Designing a minibinder against a Streptomyces restriction endonuclease

The target is a Streptomyces restriction endonuclease, possibly just one domain of it: MSATGFEQACADLLTRDGFLCPVRVGGAGDLGVDVSARDGEGRLLILQCKQYQNPVGSGHVQKFNGTARPHHGADIPVMVALNGFTQPAVDFAQHHGLILVGRSELKKWAHGQHLYDVIGLENAAL

The starting design is a 77-residue minibinder: NLEYIIRFLRFAAELAKKYGTNPNGILVEQFAERFVEAGEAGDEDAIDEIMAEYEKAWKKESKRILKEIKKLRKELQ

The site is mostly helical, running across the target's F6 to R16 and R103 to H111, with loop residues M1, L82 and G18 to V23 alongside. The binder lays its third helix across the helical part, while the start of its second helix and the preceding loop meet the target near C21. All structures and binding effects here are model predictions, and experiments might show something different. Each candidate is made from, and compared with, the best design so far, called the reference.

We begin with I to N at position 26 and E to L at position 75. The binder's I26 rests on the target's T15, while E75 lies against M1 and L82 and makes a backbone hydrogen bond to R103. In silico, affinity is about on par with the reference, which stays. N26 only brushes C21, and L75 keeps the glutamate's contacts, suggesting that they do not require a charge.

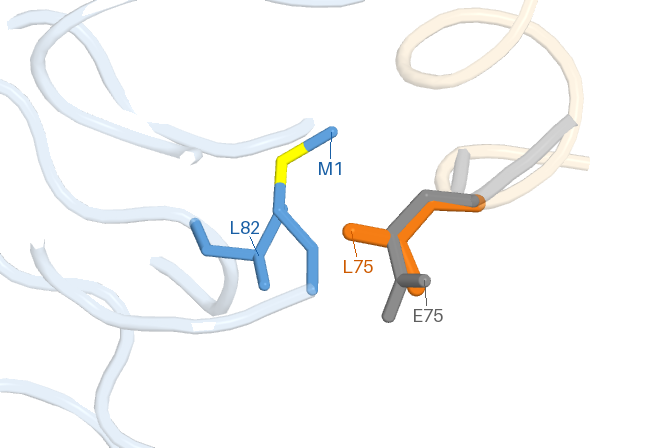
E to L at position 75 beside M1 and L82, with the old side chain gray, the new one orange and target residues blue. In every panel, a dashed line is a polar contact in that particular model; the text follows the consensus of the predictions, so the two can differ.

Next is I to R at position 69, in the third helix, where isoleucine nestles against the target's L13, R16 and A110. Predicted affinity is far lower, and the variant cannot be placed reliably. Arginine probably brings too much length and charge to a greasy spot beside the target's own R16.

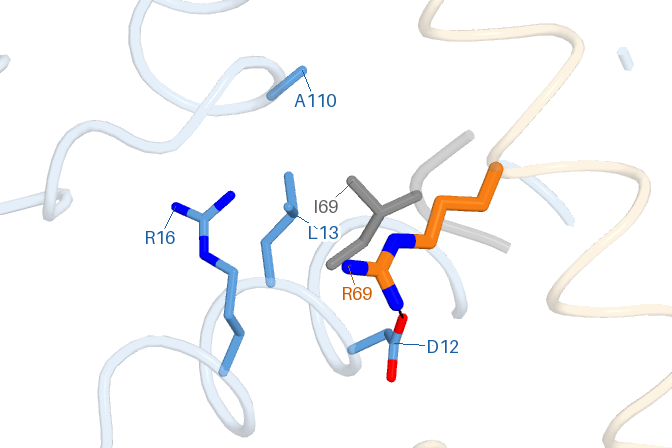
I to R at position 69, with the target's D12, L13, R16 and A110.

F to I at position 35 changes a second-helix residue with no steady target contact. The substitution strengthens the modelled association and enters the reference. I35 makes no steady contact either. Elsewhere, the binder's N22 gains a hydrogen bond to the target's R16 backbone and I26 settles on C21, while G25 and Q77 lose backbone bonds. The effect is presumably indirect, and the contacts do not clearly explain it.

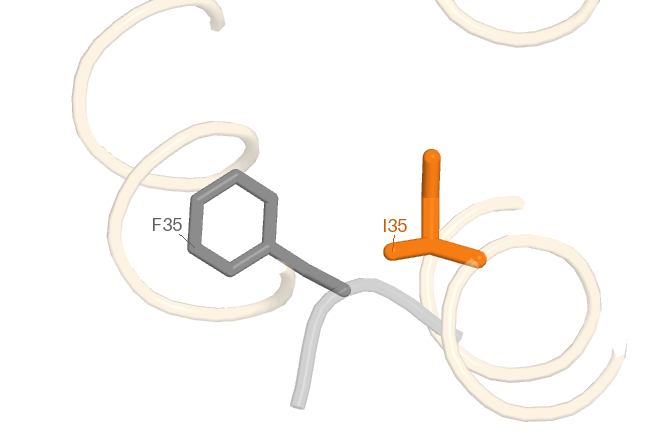
F to I at position 35, with no target residue close enough to draw.

G to T at position 25 comes with E to M at position 29. Both old residues sit in the second helix and only graze the target's C21. Predicted affinity increases, and both substitutions are carried forward. T25 leans on the target's L20 and hydrogen-bonds to the C21 backbone, M29 still only grazes, and the binder's E68 now reaches A9. Threonine's methyl and hydroxyl plausibly suit a loop offering both grease and backbone, though the pair shares the credit.

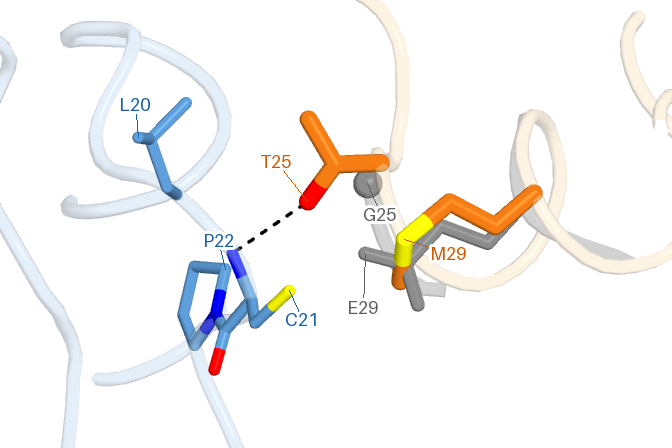
G to T at position 25 and E to M at position 29, with the target's L20, C21 and P22.

The next candidate takes K to R at position 71 and E to Q at position 75. K71 skims the target's M1, and E75 meets M1, L82 and R103. Make these substitutions and computed binding goes down. R71 still just skims M1, while Q75 loses L82 and the binder's I69 slips off D12. Looser packing may be responsible, but either substitution could cause it.

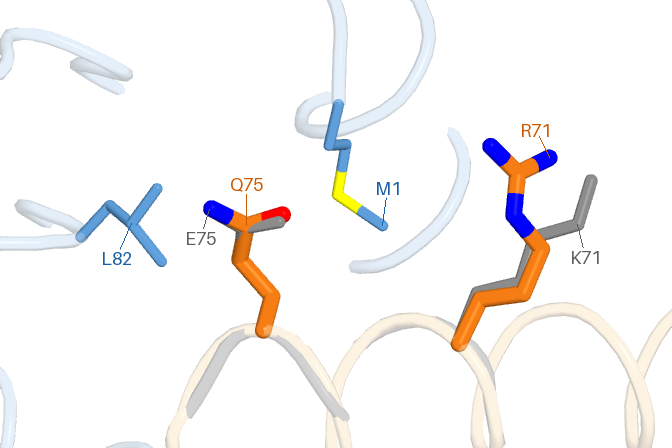
K to R at position 71 and E to Q at position 75, with the target's M1 and L82.

L to F at position 72 alters a third-helix leucine seated among the target's M1, F6, A9 and A110. With phenylalanine, the binder is predicted to hold the target far less firmly. The ring keeps those neighbors and adds L13 and L106, while the binder's E68 leaves A9. Touching more need not mean fitting better: the ring may be too bulky for this hydrophobic pocket.

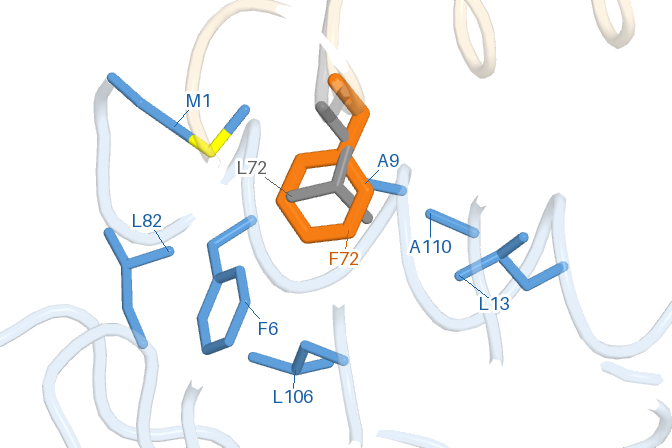
L to F at position 72, among the target's M1, F6, A9, L13, L82, L106 and A110.

Now come R to Y at position 64 and E to F at position 75. R64 forms a salt bridge with the target's D12, and E75 lies over M1 and L82. In silico, affinity declines sharply. Y64 hardly reaches Q8 and D12, whereas F75 retains the old contacts. Leaving D12 without its positive partner is a likely cost, although the ring at 75 may contribute.

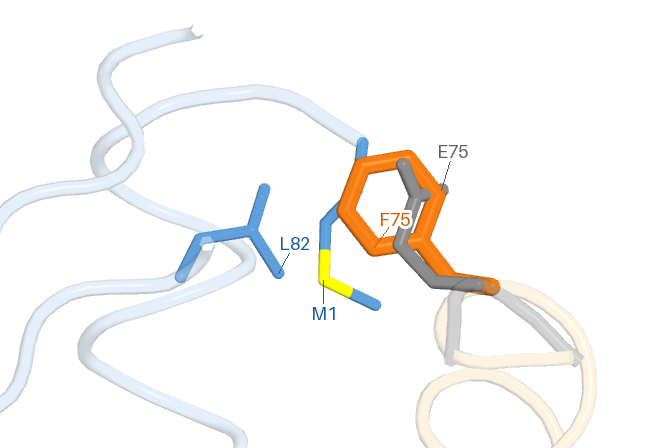
E to F at position 75, with the target's M1 and L82.

R to S at position 64 is paired with L to S at position 76. R64 is the partner of the target's D12, while L76, at the end of the third helix, rests against R103, L106 and K107. Affinity appears far lower in the prediction, and no dependable binding arrangement emerges. Small, polar serine can probably replace neither the salt bridge nor leucine's hydrophobic surface.

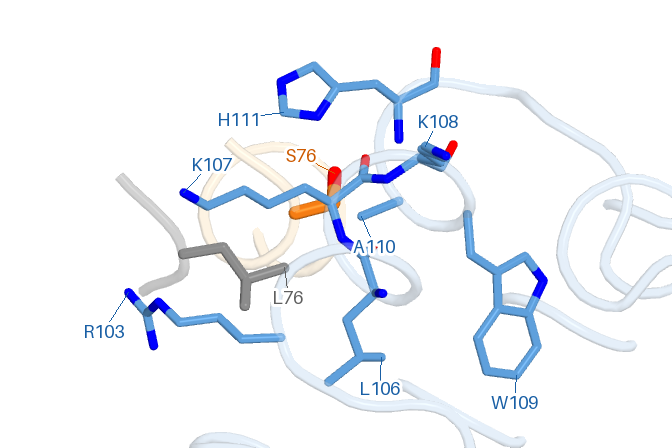
L to S at position 76, overlaid on the reference's pose, with target residues including R103, L106 and K107.

Another candidate combines P to G at position 23 with L to Q at position 76. The loop residue P23 brushes the target's T15, and L76 covers L106 and its neighbors. The pair greatly weakens the modelled association, leaving the binder's placement uncertain. Glycine may loosen the loop, and glutamine puts an amide against a nonpolar patch. Either could account for the loss.

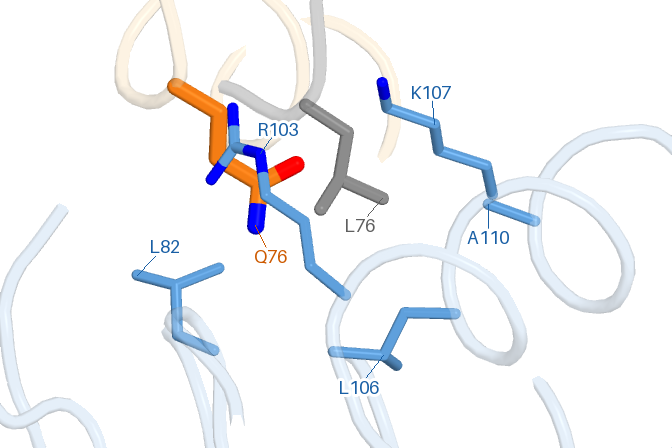
L to Q at position 76, overlaid on the reference's pose, with the target's L82, R103, L106, K107 and A110.

I to Y at position 69 arrives with E to D at position 75. In this reference I69 contacts the target's D12, L13 and R16, while E75 reaches M1 and L82. Predicted affinity decreases steeply, with no trustworthy pose. Tyrosine may overcrowd isoleucine's space, and the shorter aspartate may offer its neighbors too little to rest on.

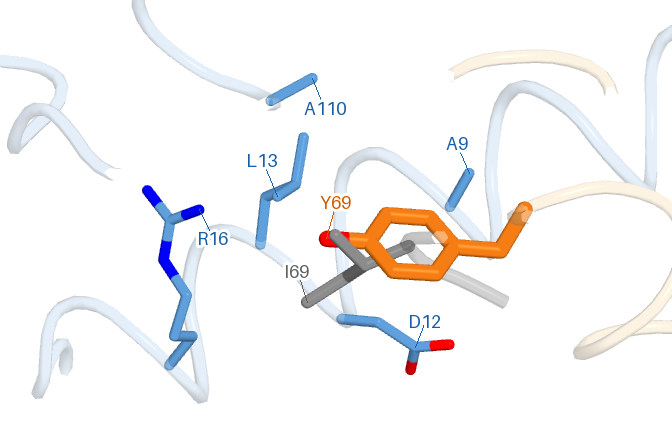
I to Y at position 69, with the target's A9, D12, L13, R16 and A110.

Consider E to K at position 68 with L to R at position 72. E68 touches the target's A9 and sits against the similarly negative D12, while L72 fills the pocket by F6. Make both and computed binding goes far down, with no convincing pose. Burying arginine's charge in a hydrophobic pocket is the likelier culprit, and it could mask whatever lysine does.

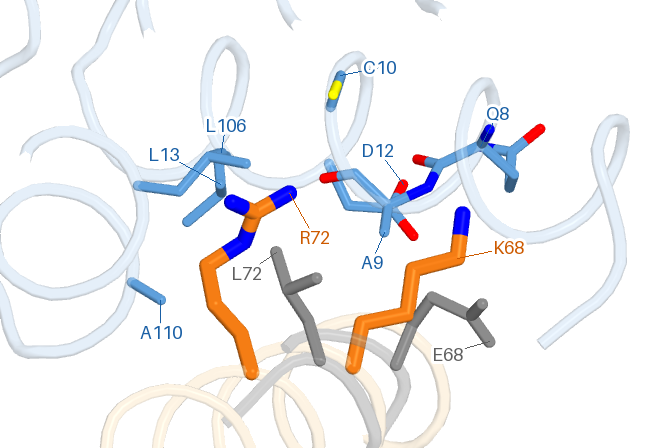
E to K at position 68 and L to R at position 72, overlaid on the reference's pose, with target residues including A9, D12, L13 and A110.

Next come T to L at position 25 and R to A at position 73. T25 meets the target's L20 and the C21 backbone. R73, near the like-charged R16, lies along A110 and H111 and hydrogen-bonds to the A110 backbone. This binder is predicted to hold on far less firmly. L25 touches C21 but gives up L20, and A73 stays against A110 and H111. Neither side chain can hydrogen-bond, so the lost bonds are a plausible explanation.

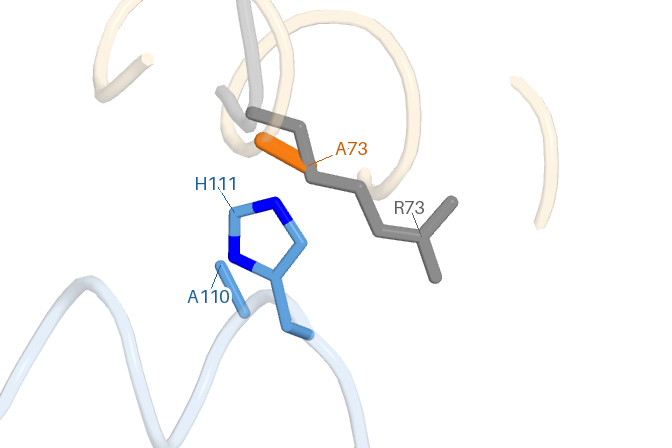
R to A at position 73, with the target's A110 and H111.

T to V at position 25 is then combined with L to R at position 72, replacing the hydrogen-bonding partner of the target's C21 and the leucine beside F6 and A9. In silico, affinity falls far below the reference, and the pose is unresolved. Valine lacks threonine's hydroxyl, but this second drop with R72 points more toward the buried charge.

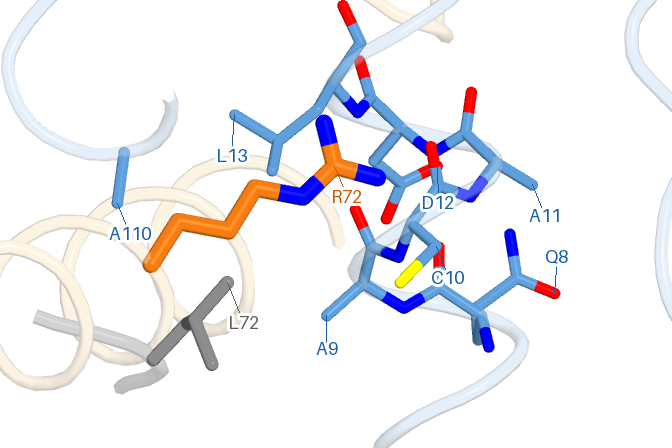
L to R at position 72, overlaid on the reference's pose, with target residues including A9, D12, L13 and A110.

I to M at position 26 accompanies R to H at position 73. I26 rests on the target's C21, and R73 on A110 and H111. Modelled affinity comes out far lower. M26 extends to V23, and H73 trades the bond to the A110 backbone for one to H111, while the binder's E68 comes away from A9 and D12. As with alanine, losing that backbone bond may matter, though methionine's part is unknown.

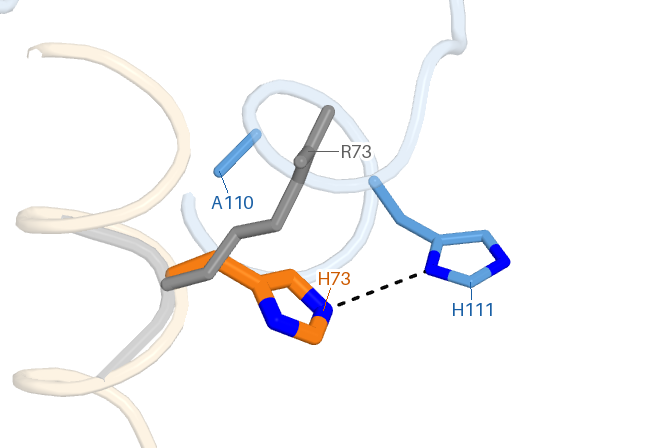
R to H at position 73, with the target's A110 and H111.

Then there is I to H at position 69 with K to G at position 71. I69 sits against the target's D12, L13 and R16, and K71 skims M1. Together they greatly weaken the predicted association. H69 keeps those neighbors and adds hydrogen bonds to the D12 and L13 backbone, while G71 remains marginal. The new bonds may not repay burying a polar ring, and glycine tends to destabilize helices.

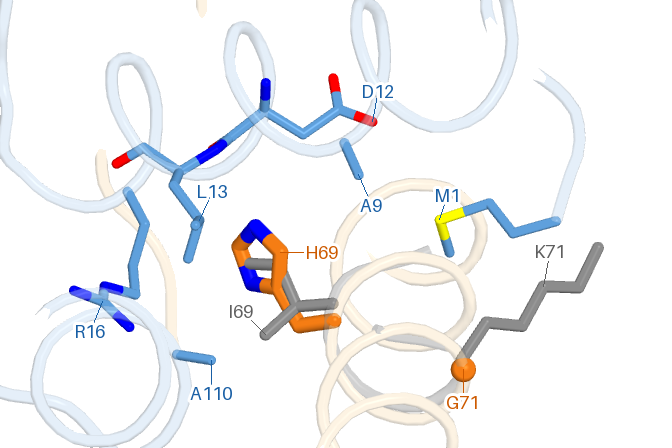
I to H at position 69 and K to G at position 71, with the target's M1, A9, D12, L13, R16 and A110.

L to V at position 72 and L to Q at position 76 change both the leucine beside the target's F6 and the one beside L106. Computed affinity decreases greatly, and the binder finds no reliable position. Valine probably underfills one hydrophobic site, while glutamine is too polar for the other.

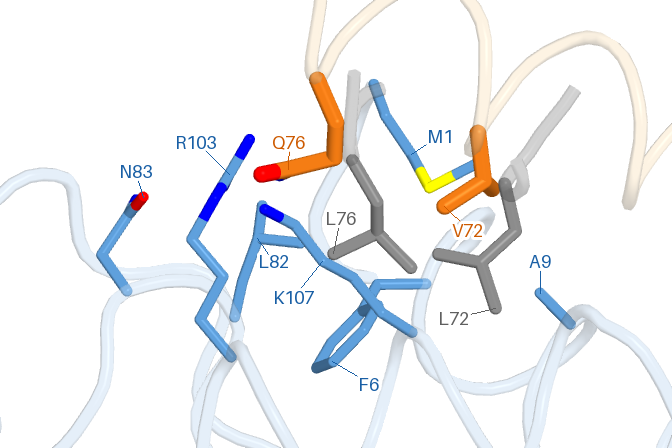
L to V at position 72 and L to Q at position 76, overlaid on the reference's pose, with target residues including F6, A9, L82 and K107.

L to M at position 72, on its own, revisits the pocket formed by the target's M1, F6, A9 and A110. Make this substitution and predicted binding goes down, though less than with phenylalanine. M72 keeps its other neighbors but loses A110, and the binder's E68 and I69 shed contacts. Hydrophobicity alone seems insufficient, with leucine's branched shape the better fit.

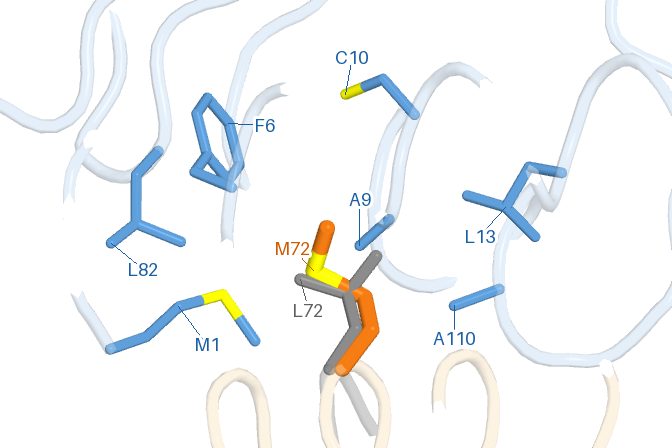
L to M at position 72, with target residues including M1, F6, A9 and A110.

L to P at position 72 goes with L to F at position 76, again replacing the leucines facing the target's F6 and L106. The binder is expected to hold far less firmly, and its placement is unclear. Proline probably disrupts the third helix, so this says little about phenylalanine at 76.

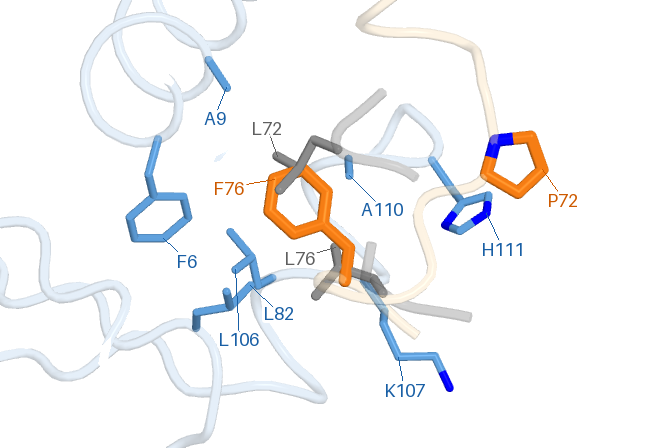
L to P at position 72 and L to F at position 76, with target residues including F6, A9, L106 and K107.

P to V at position 23 is paired with E to R at position 68. P23 brushes the target's T15, and E68 touches A9 and the like-charged D12. In silico, affinity improves, and this candidate becomes the reference. The binder's V23 still only brushes T15, while R68 lies against Q8 and takes over the D12 salt bridge from R64. The binder's N24 also bonds to the target's P22 backbone, K71 closes on M1, and L76 reaches L82. Turning repulsion into attraction is an appealing explanation, but the loop substitution may help too.

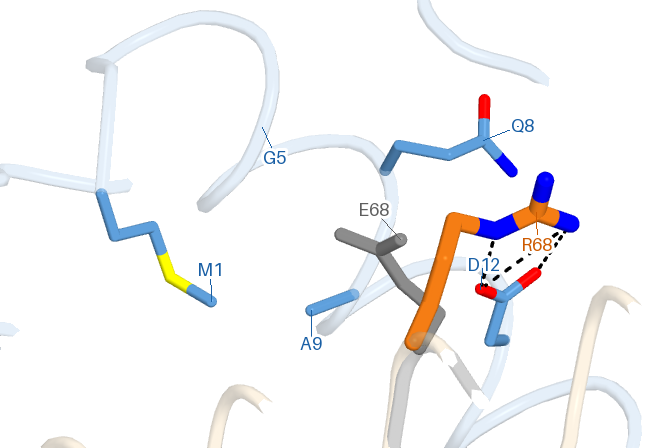
E to R at position 68, with the target's M1, G5, Q8, A9 and D12.

That candidate is the best overall, with a confidently modelled interface and predicted binding far better than at the start. It carries V23, T25, M29, I35 and R68: NLEYIIRFLRFAAELAKKYGTNVNTILVMQFAERIVEAGEAGDEDAIDEIMAEYEKAWKKESKRILKRIKKLRKELQ

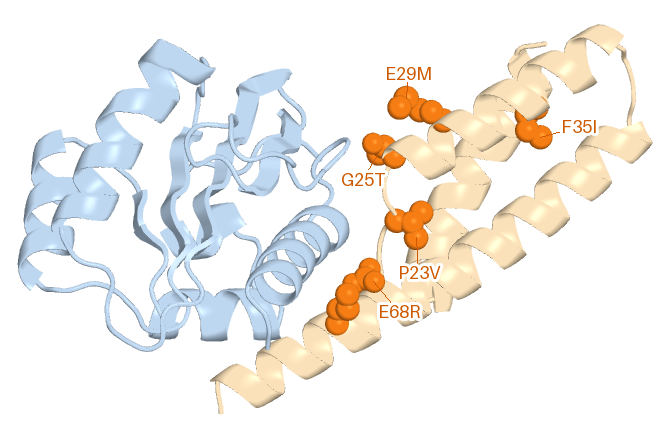
The final complex, with the target pale blue, the binder pale orange and side chains that differ from the start as orange spheres.

The predictions favor a binder whose third helix presents well-fitted aliphatic side chains: isoleucine at 69 against the target's L13 and R16, leucine at 72 among M1, F6, A9 and A110, and leucine at 76 by L106, although 76 is never changed alone. Around this core they favor a positive partner for the target's D12, supplied by arginine at 68, and arginine at 73 bonding to the A110 backbone. At the target's loop, they favor threonine at 25, which meets both L20 and the C21 backbone. Position 75 appears to tolerate leucine as well as glutamate, and position 35 shows that a residue away from the interface can matter.

They disfavor charges or rings at 69 and 72, polar replacements at 76, and probably glycine or proline within the third helix. Here, extra contacts are no substitute for a side chain of the appropriate shape and polarity.